# Mutating a nanobody against a Maribacter DUF4249 protein

The surface this nanobody covers is mostly a stretch of beta strands, with loops at its edges, where aromatic and aliphatic side chains lie among acidic ones. It belongs to a DUF4249 family protein from Maribacter, and the sequence shown may be a single domain.

Target: MKKIYLLFLVPFLFSFQCEDEIDPLYSSEFYIQNNSSIQLIWLNVDMEEIPIESMSDQFIGVSTDKDFLVPPSKTLAFNAITLYKKERSGDLTMVYLQRPIEDNLWSFDKLSQYEGIYQLIITNASLAP

Starting nanobody: QVQLVETGGGLVQPGGSLRLSCTASGFTSGYRLMTWYRQAPGKQRELVAVIDIYSNVINYTDSVRGRFTISRDNTKNMVYLQMNSLKPEDTAVYYCNVRRSDSWGQGTQVTVSS

In silico complex, binder last:
């Protein structure tokens, strides 16, 4: 290999090793899955009432980190899960509360090394009478 | 096929603002989350902001929360990213996409430099 090529290659290799250490960002998505027989109303952090139809899911947040897939207890997207049913009067009745967030209550689906989905699965048994 | 075109990037000083625009076309059934990503030199593409096009529920990564605002114009099939209080760390090529799509636009460069 020619002297000029080797010298040129050494600076690039050293720069490449120093500059191009790429640690992918981990990304967690969070959903509520309504497997109950009723429409649920999710009250989000902005105090918006978001309907979640029976047998459907709802995106509720996303978090990224340089070191790990952020679990539900560590996301800044929410600090509690509050679900209501709408009464015939239009009033909301709380039927589910998770505060504090407990990671073991969420199902986890790892899509790749750097992407995961957490789902909070709500059934009729999950709801307050 | 999904086709994505990003515009609105530029050079701004720290503390400045930019508004990015995304035109997305060729949607197939089943796409739901419109997203903004960014990729800084030597780093992987990272998710920045998400909007659920059916419920309009929005979320952000922690580093941009309170500074960036994603929005959508349903009549024009456009998605926006309003970026305020820009920092040098926000320097990147910004991309919009449908979540988990393998199709990418060329992106738009945002440079925050004093």
């Amino acid at each position: 290999m020619k002297k000029i090529y080797l010298l040129f290659l050494v600076p690039f290799l050293f720069s490449f090793q120093c500059e191009d250490e790429i640690d992918p960002l981990y990304s967690s998505e969070f959903y509520i899955q309504n497997n109950s027989s009723i429409q649920l109303i999710w009250l989000n952090v902005d105090m918006e009432e978001i309907p979640i139809e029976s047998m459907s899911d709802q995106f509720i947040g996303v978090s990224t980190d340089k070191d790990f897939l952020v679990p539900p207890s560590k996301t800044l997207a929410f600090n509690a899960i509050t679900l209501y049913k709408k009464e015939r009067s239009g009033d909301l009745t709380m039927v589910y509360l998770q505060r504090p967030i407990e990671d073991n209550l969420w199902s986890f689906d790892k899509l790749s090394q750097y992407e995961g989905i957490y789902q909070l699965i709500i059934t009729n048994a999950s709801l307050a009478p | 096929q999904v086709q994505l075109v990003e515009t609105g990037g530029g050079l701004v000083q720290p503390g400045g603002s930019l508004r990015l625009s995304c035109t997305a076309s060729g949607f197939t059934s089943g796409y739901r989350l419109m997203t903004w990503y960014r990729q800084a030199p030597g780093k992987q593409r990272e998710l920045v902001a998400v909007i659920d096009i059916y419920s309009n529920v929005i979320n952000y990564t922690d580093s941009v929360r309170g500074r960036f605002t994603i929005s959508r114009d349903n009549t024009k099939n456009m998605v926006y990213l309003q970026m305020n209080s820009l920092k040098p760390e926000d320097t990147a090529v910004y991309y919009c996409n449908v979540r988990r799509s393998d199709s990418w636009g060329q992106g738009t460069q945002v440079t925050v430099s004093s």

All structures and outcomes here come from computer prediction, and none is confirmed by experiment. Each design mutates the baseline, the best binder so far, and is compared with it. Numbering runs sequentially along each chain rather than following an antibody scheme.

## Design 1

What follows from mutating the binder's aspartate 52 to tyrosine in CDR2?

The design is predicted to bind worse. Asp52 hydrogen bonds to the target's Gln58, whereas the mutant cannot be placed reliably. A bulky ring may suit this spot less well than a carboxylate.

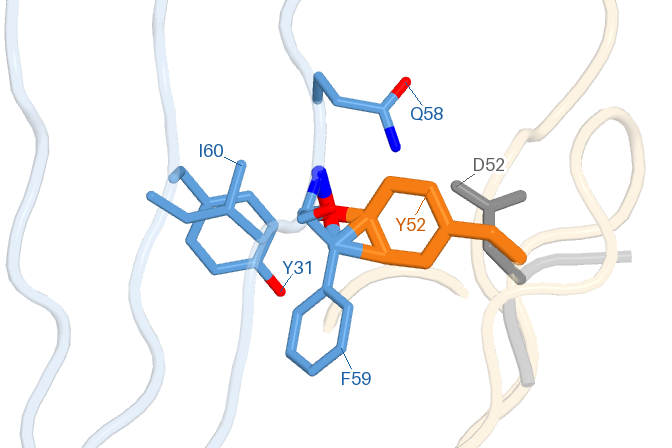
Aspartate 52 (gray) to tyrosine (orange), with target residues Tyr31, Gln58 and Phe59 in blue. Only one of the repeated predictions is pictured each time, with dashes for its possible hydrogen bonds; the text counts only contacts that most of the models share.

## Design 2

How does the binder fare with arginine 32 to lysine in CDR1, plus isoleucine 53 to leucine and valine 57 to isoleucine in CDR2?

It scores below the baseline. Arg32 forms a salt bridge and a backbone hydrogen bond with the target's Asp57, Val57 rests against the target's Trp42 and Ile50, and Ile53 has no consistent partner. Although the mutations are conservative, no dependable pose emerges, and their effects cannot be separated.

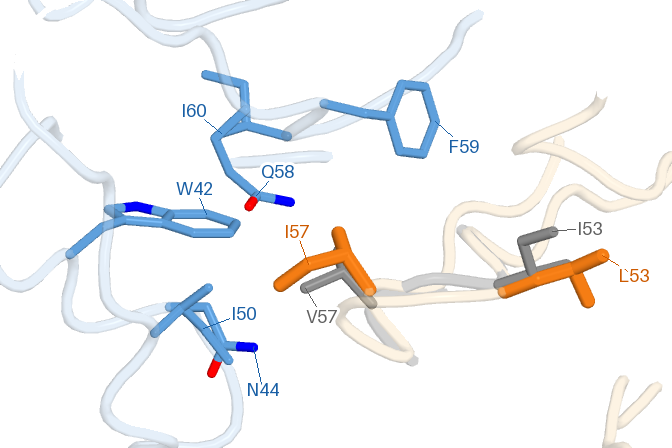
Valine 57 to isoleucine and isoleucine 53 to leucine, overlaid on the baseline pose near target Trp42, Ile50 and Gln58.

## Design 3

What if arginine 32 to lysine and valine 57 to isoleucine come with arginine 99 to histidine in CDR3?

Computed binding goes down, and the binder's position is uncertain. Arg99 forms salt bridges with the target's Glu29 and Glu115, which a shorter, mostly neutral histidine would struggle to keep. The other two mutations could also be responsible.

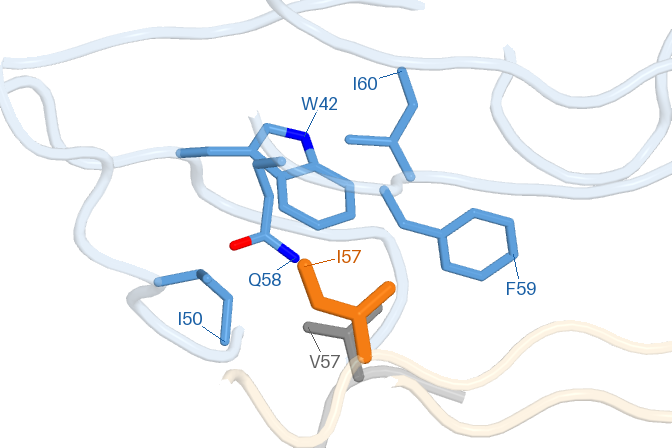
Valine 57 to isoleucine, overlaid on the baseline pose near target Trp42 and Ile50.

## Design 4

What comes of leucine 33 to glutamate in CDR1, with valine 57 to tryptophan and asparagine 59 to threonine in CDR2?

The modelled interaction gets weaker. In the baseline, Leu33 and Asn59 both touch the target's Phe59, and Asn59 also meets its Gly61 and Val62, hydrogen bonding to the latter's backbone. The mutant has no settled pose. Charge beside Phe59 or bulk beside Trp42 could be the cause.

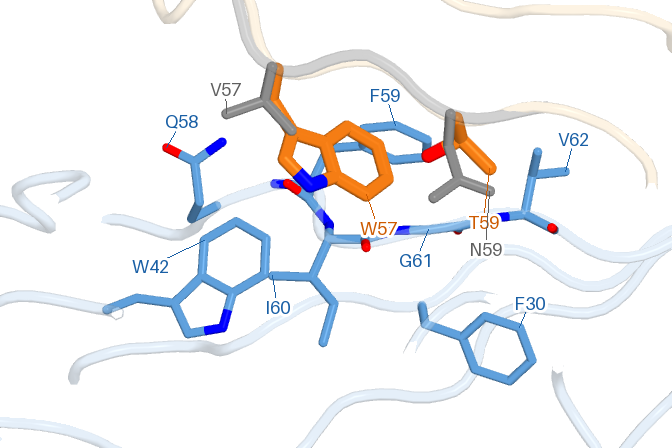
Valine 57 to tryptophan and asparagine 59 to threonine, overlaid on the baseline pose near target Trp42, Phe59 and Val62.

## Design 5

How do arginine 32 to leucine, serine 55 to glutamine and valine 57 to phenylalanine act together?

They are predicted to diminish binding. Leucine cannot reproduce the salt bridge to the target's Asp57, and larger CDR2 side chains might disturb Ser55's hydrogen bond to the target's Gln58 or Val57's packing. Without a trustworthy pose, these remain guesses.

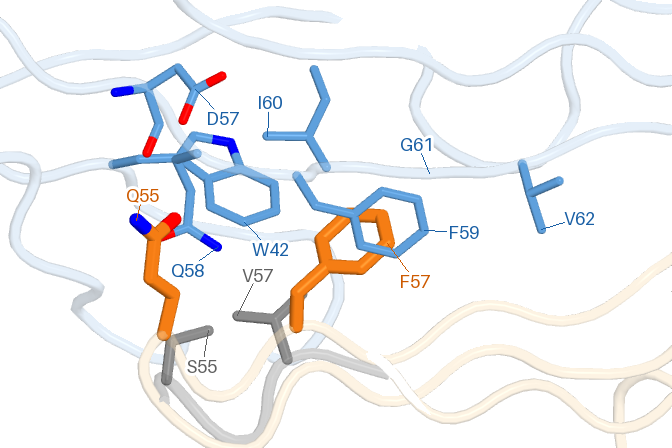
Valine 57 to phenylalanine and serine 55 to glutamine, overlaid on the baseline pose near target Trp42 and Gln58.

## Design 6

What happens with leucine 33 to tryptophan, aspartate 52 to asparagine and, in CDR3, arginine 100 to lysine?

This combination scores below the baseline and cannot be positioned with confidence. Arg100 pairs with the target's Glu29 and lies against its Leu111. Lysine keeps the charge, but the contacts of Leu33 with Phe59 and Asp52 with Gln58 are also at stake, so the cause is unresolved.

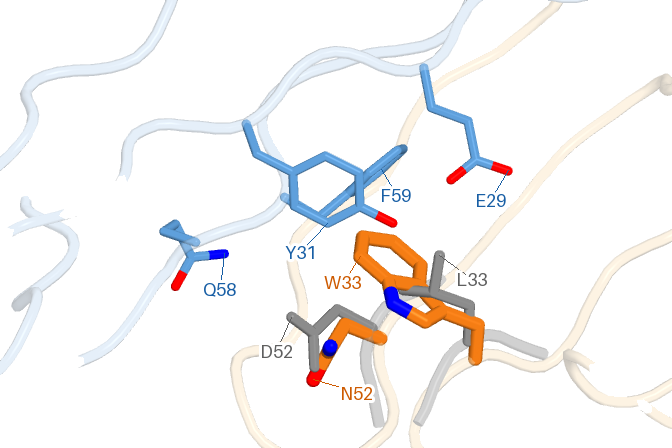
Leucine 33 to tryptophan and aspartate 52 to asparagine, overlaid on the baseline pose near target Glu29, Gln58 and Phe59.

## Design 7

What does tyrosine 54 to arginine do in CDR2?

The design is predicted to bind far better and becomes the baseline. Neither side chain holds a consistent contact in this comparison, so contacts do not explain the gain. Attraction to the acidic target surface is one possibility.

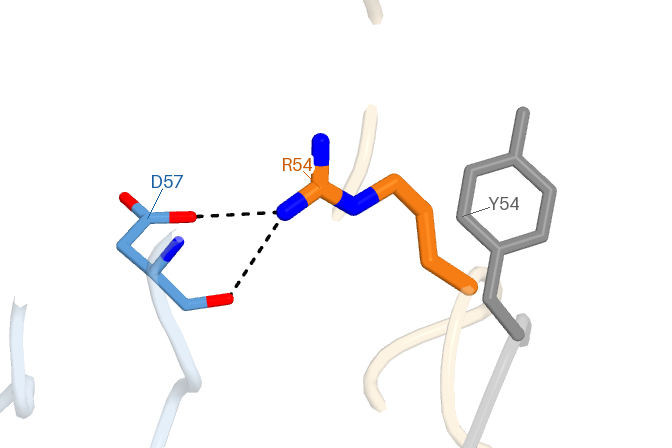
Tyrosine 54 to arginine, with target Asp57.

## Design 8

Where do serine 55 to threonine and asparagine 59 to glutamine, both in CDR2, take the binder?

Computed binding goes up sharply, and both mutations are kept. Thr55 retains the hydrogen bond to the target's Gln58 and adds packing against it. Gln59 leaves the target's Phe59, stays against Gly61 and Val62, and makes a hydrogen bond to the Val62 backbone that Asn59 lacks in the current baseline.

The binder also shifts: Arg99 gains packing on the target's Glu29, while Val57 loses Trp42 and two framework contacts disappear. Neither mutation can be credited alone.

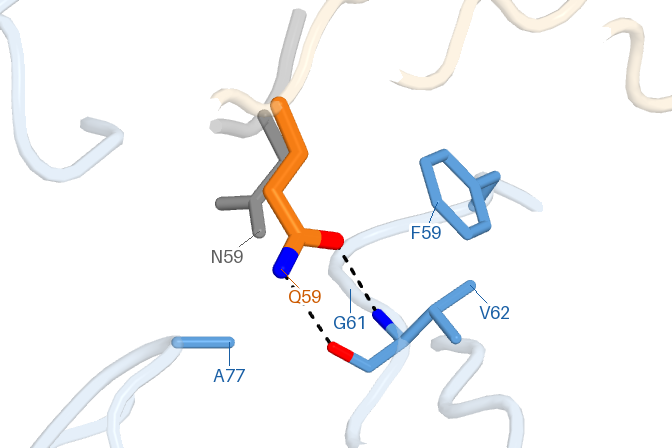
Asparagine 59 to glutamine, with target Phe59, Gly61 and Val62.

## Design 9

What is the effect of arginine 54 to serine, threonine 55 to isoleucine and arginine 100 to lysine?

The modelled interaction gets much weaker, with no reliable pose. In this baseline, Arg54 forms a salt bridge and a backbone hydrogen bond with the target's Asp57. Serine lacks that charge, and isoleucine lacks Thr55's hydroxyl for bonding to Gln58. Either loss could matter, as could altering Arg100's bridge to Glu29.

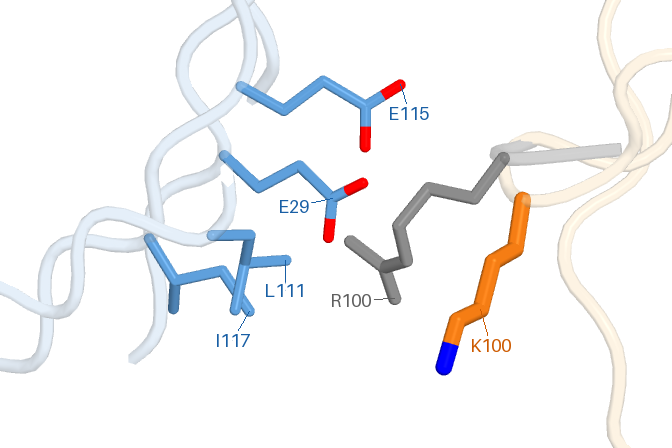
Arginine 100 to lysine, overlaid on the baseline pose near target Glu29, Leu111 and Glu115.

## Design 10

How does the binder respond to arginine 32 to glutamate in CDR1?

It is predicted to bind far worse. Arg32 lies against the target's Tyr31 and pairs with its Asp57, while Glu32 finds no lasting partner. Reversing the charge probably turns attraction into repulsion.

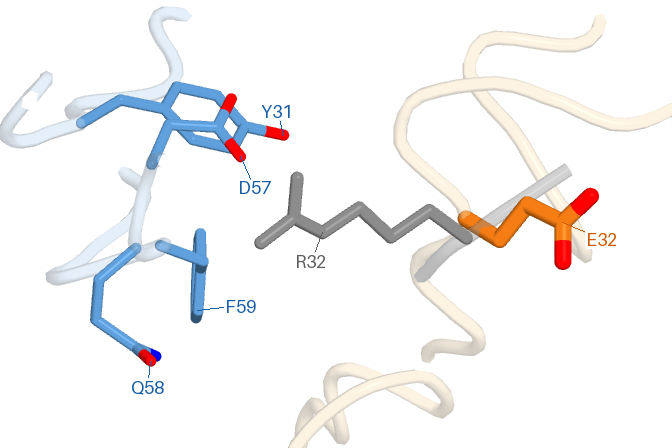
Arginine 32 to glutamate, with target Tyr31 and Asp57.

## Design 11

What results from aspartate 52 to histidine, arginine 99 to lysine and arginine 100 to asparagine?

Computed binding goes down. His52 stays against the target's Phe59 and adds a hydrogen bond to its Tyr31, but both CDR3 salt bridges to Glu29 vanish. Lys99 only rests on the target's Ser27, and Asn100 grazes its Glu115. The pose shifts, with Arg32 leaving Tyr31 and Asp57 for Glu29 and Glu115, an exchange that apparently does not compensate.

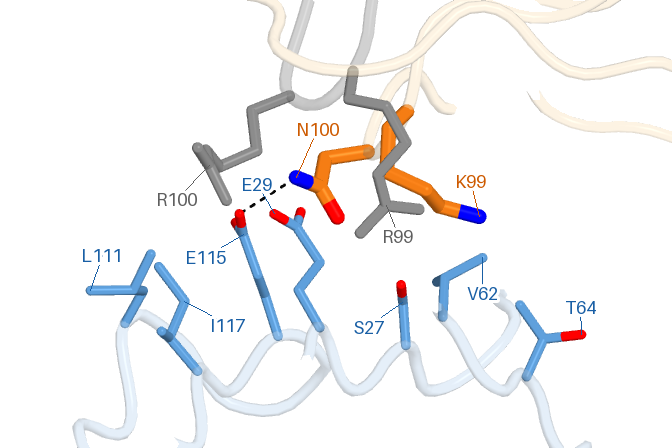
Arginine 99 to lysine and arginine 100 to asparagine, with target Ser27, Glu29 and Glu115.

## Design 12

What about leucine 33 to isoleucine in CDR1?

The design scores below the baseline. Leu33 touches both Glu29 and Phe59 of the target, whereas Ile33 reaches only Phe59, and neighboring Arg32 loses its packing on Tyr31. Branching closer to the backbone may fit less well despite the equal size.

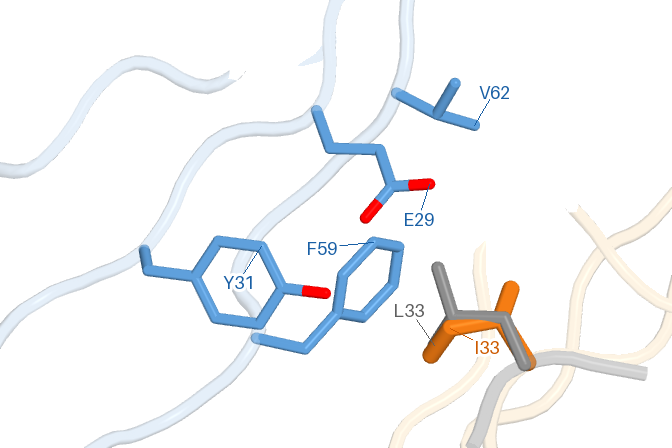
Leucine 33 to isoleucine, with target Glu29, Tyr31 and Phe59.

## Design 13

How does the binder fare with aspartate 52 to glutamate and isoleucine 58 to lysine in CDR2, plus arginine 100 to glycine?

The trio is predicted to boost binding and joins the baseline. The longer Glu52 keeps contact with the target's Phe59 and gains a hydrogen bond to its Gln58. Lys58 brushes the target's Asp46, where isoleucine had no regular contact. Gly100 gives up Glu29 and Leu111 but hydrogen bonds through its backbone to the target's Glu115.

Together, these gains seem to outweigh the losses, which include Thr55's packing on Gln58 and Arg99's hydrogen bond to Ser27.

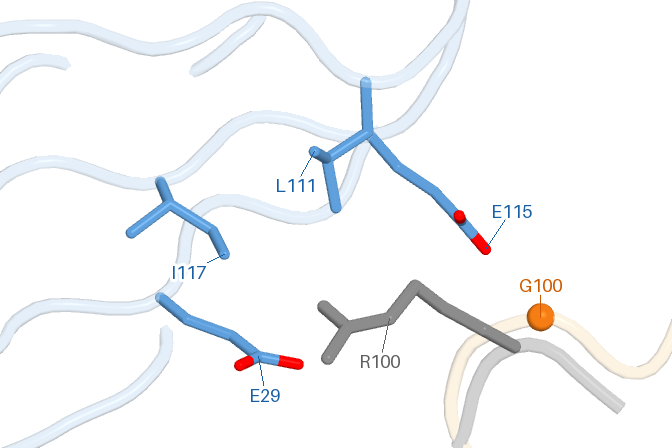
Arginine 100 to glycine, with target Glu29, Leu111 and Glu115.

## Design 14

What follows from leucine 33 to proline, arginine 99 to histidine and glycine 100 to valine?

The design scores far below the baseline. Pro33 still touches the target's Glu29 and Phe59, but His99 loses the Glu29 salt bridge and Leu111 packing, and Val100 loses the bond to Glu115. Arg32's bridge to Asp57 and Glu52's bond to Gln58 also go, suggesting disruption well beyond CDR3.

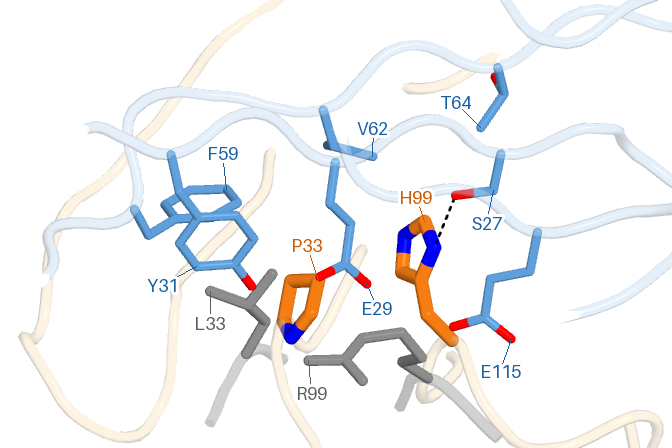
Arginine 99 to histidine and leucine 33 to proline, with target Glu29, Phe59 and Glu115.

## Design 15

What does glutamine 59 to glutamate do in CDR2?

The modelled interaction gets much weaker. Gln59 sits against the target's Gly61 and Val62 and bonds to the Val62 backbone, while Glu59 touches only its Ala77. The framework's Arg65 also loses a salt bridge to the target's Asp46. Glutamate has a similar shape, so the likely causes are its charge and lack of a side-chain hydrogen bond donor.

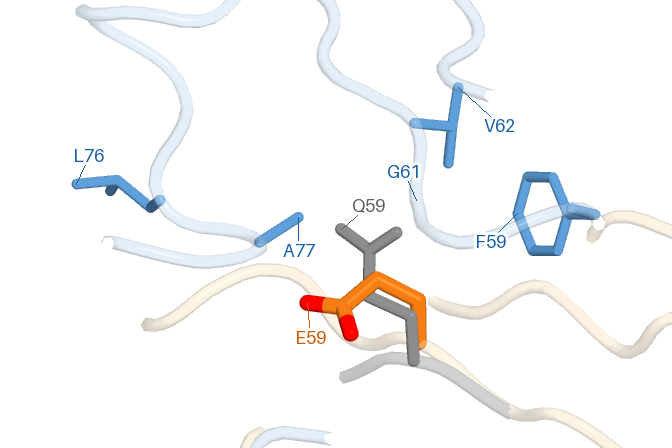
Glutamine 59 to glutamate, with target Gly61, Val62 and Ala77.

## Design 16

What comes of valine 50 to isoleucine in CDR2 with glycine 100 to serine in CDR3?

The pair is predicted to diminish binding. Ile50 touches the target's Phe59 and Val62 just as valine does, while Ser100 loses the backbone hydrogen bond to its Glu115. That points toward position 100, although neither mutation is tested alone.

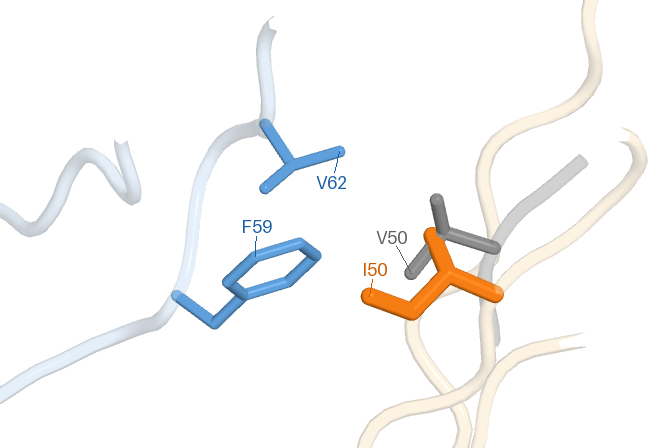
Valine 50 to isoleucine, with target Phe59 and Val62.

## The resulting binder

Design 13 is the best overall, with a confidently modelled interface and far better predicted binding than the start. It carries Glu52, Arg54, Thr55, Lys58, Gln59 and Gly100.

Final nanobody: QVQLVETGGGLVQPGGSLRLSCTASGFTSGYRLMTWYRQAPGKQRELVAVIEIRTNVKQYTDSVRGRFTISRDNTKNMVYLQMNSLKPEDTAVYYCNVRGSDSWGQGTQVTVSS

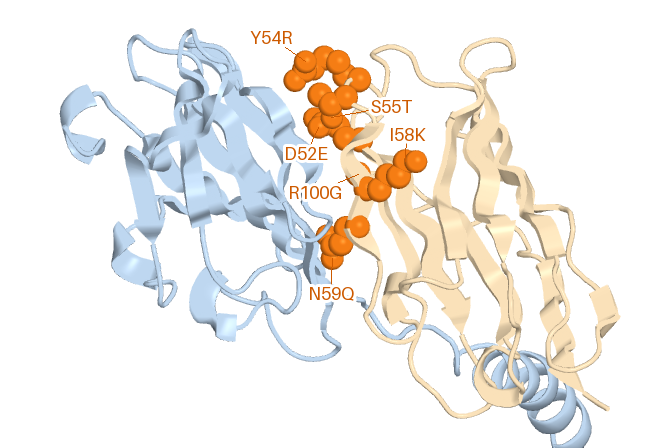
The final complex, with the target pale blue, the binder pale orange and the mutated side chains as orange spheres.

## What this target wants

The predictions favor modest hydrophobic side chains over the target's strands: the binder's Leu33, Leu47 and Val50 cover Phe59 and Val62, and its Val57 meets Trp42 and Ile50. Around them, the binder's Arg32, Arg65 and Arg99 pair with the target's Asp57, Asp46 and Glu29, respectively. Arginine at binder position 54 is also strongly favored, though it holds no consistent contact in the final model.

Hydrogen bonds complete the interface, from the binder's Glu52 to Gln58, its neutral Gln59 to the Val62 backbone, and its Gly100 backbone to Glu115.

The predictions argue most clearly against glutamate at binder positions 32 and 59, and also against tyrosine at 52 and isoleucine at 33. Every design replacing Val57 or Arg99 scores lower too, but always alongside other mutations, so that evidence is less direct.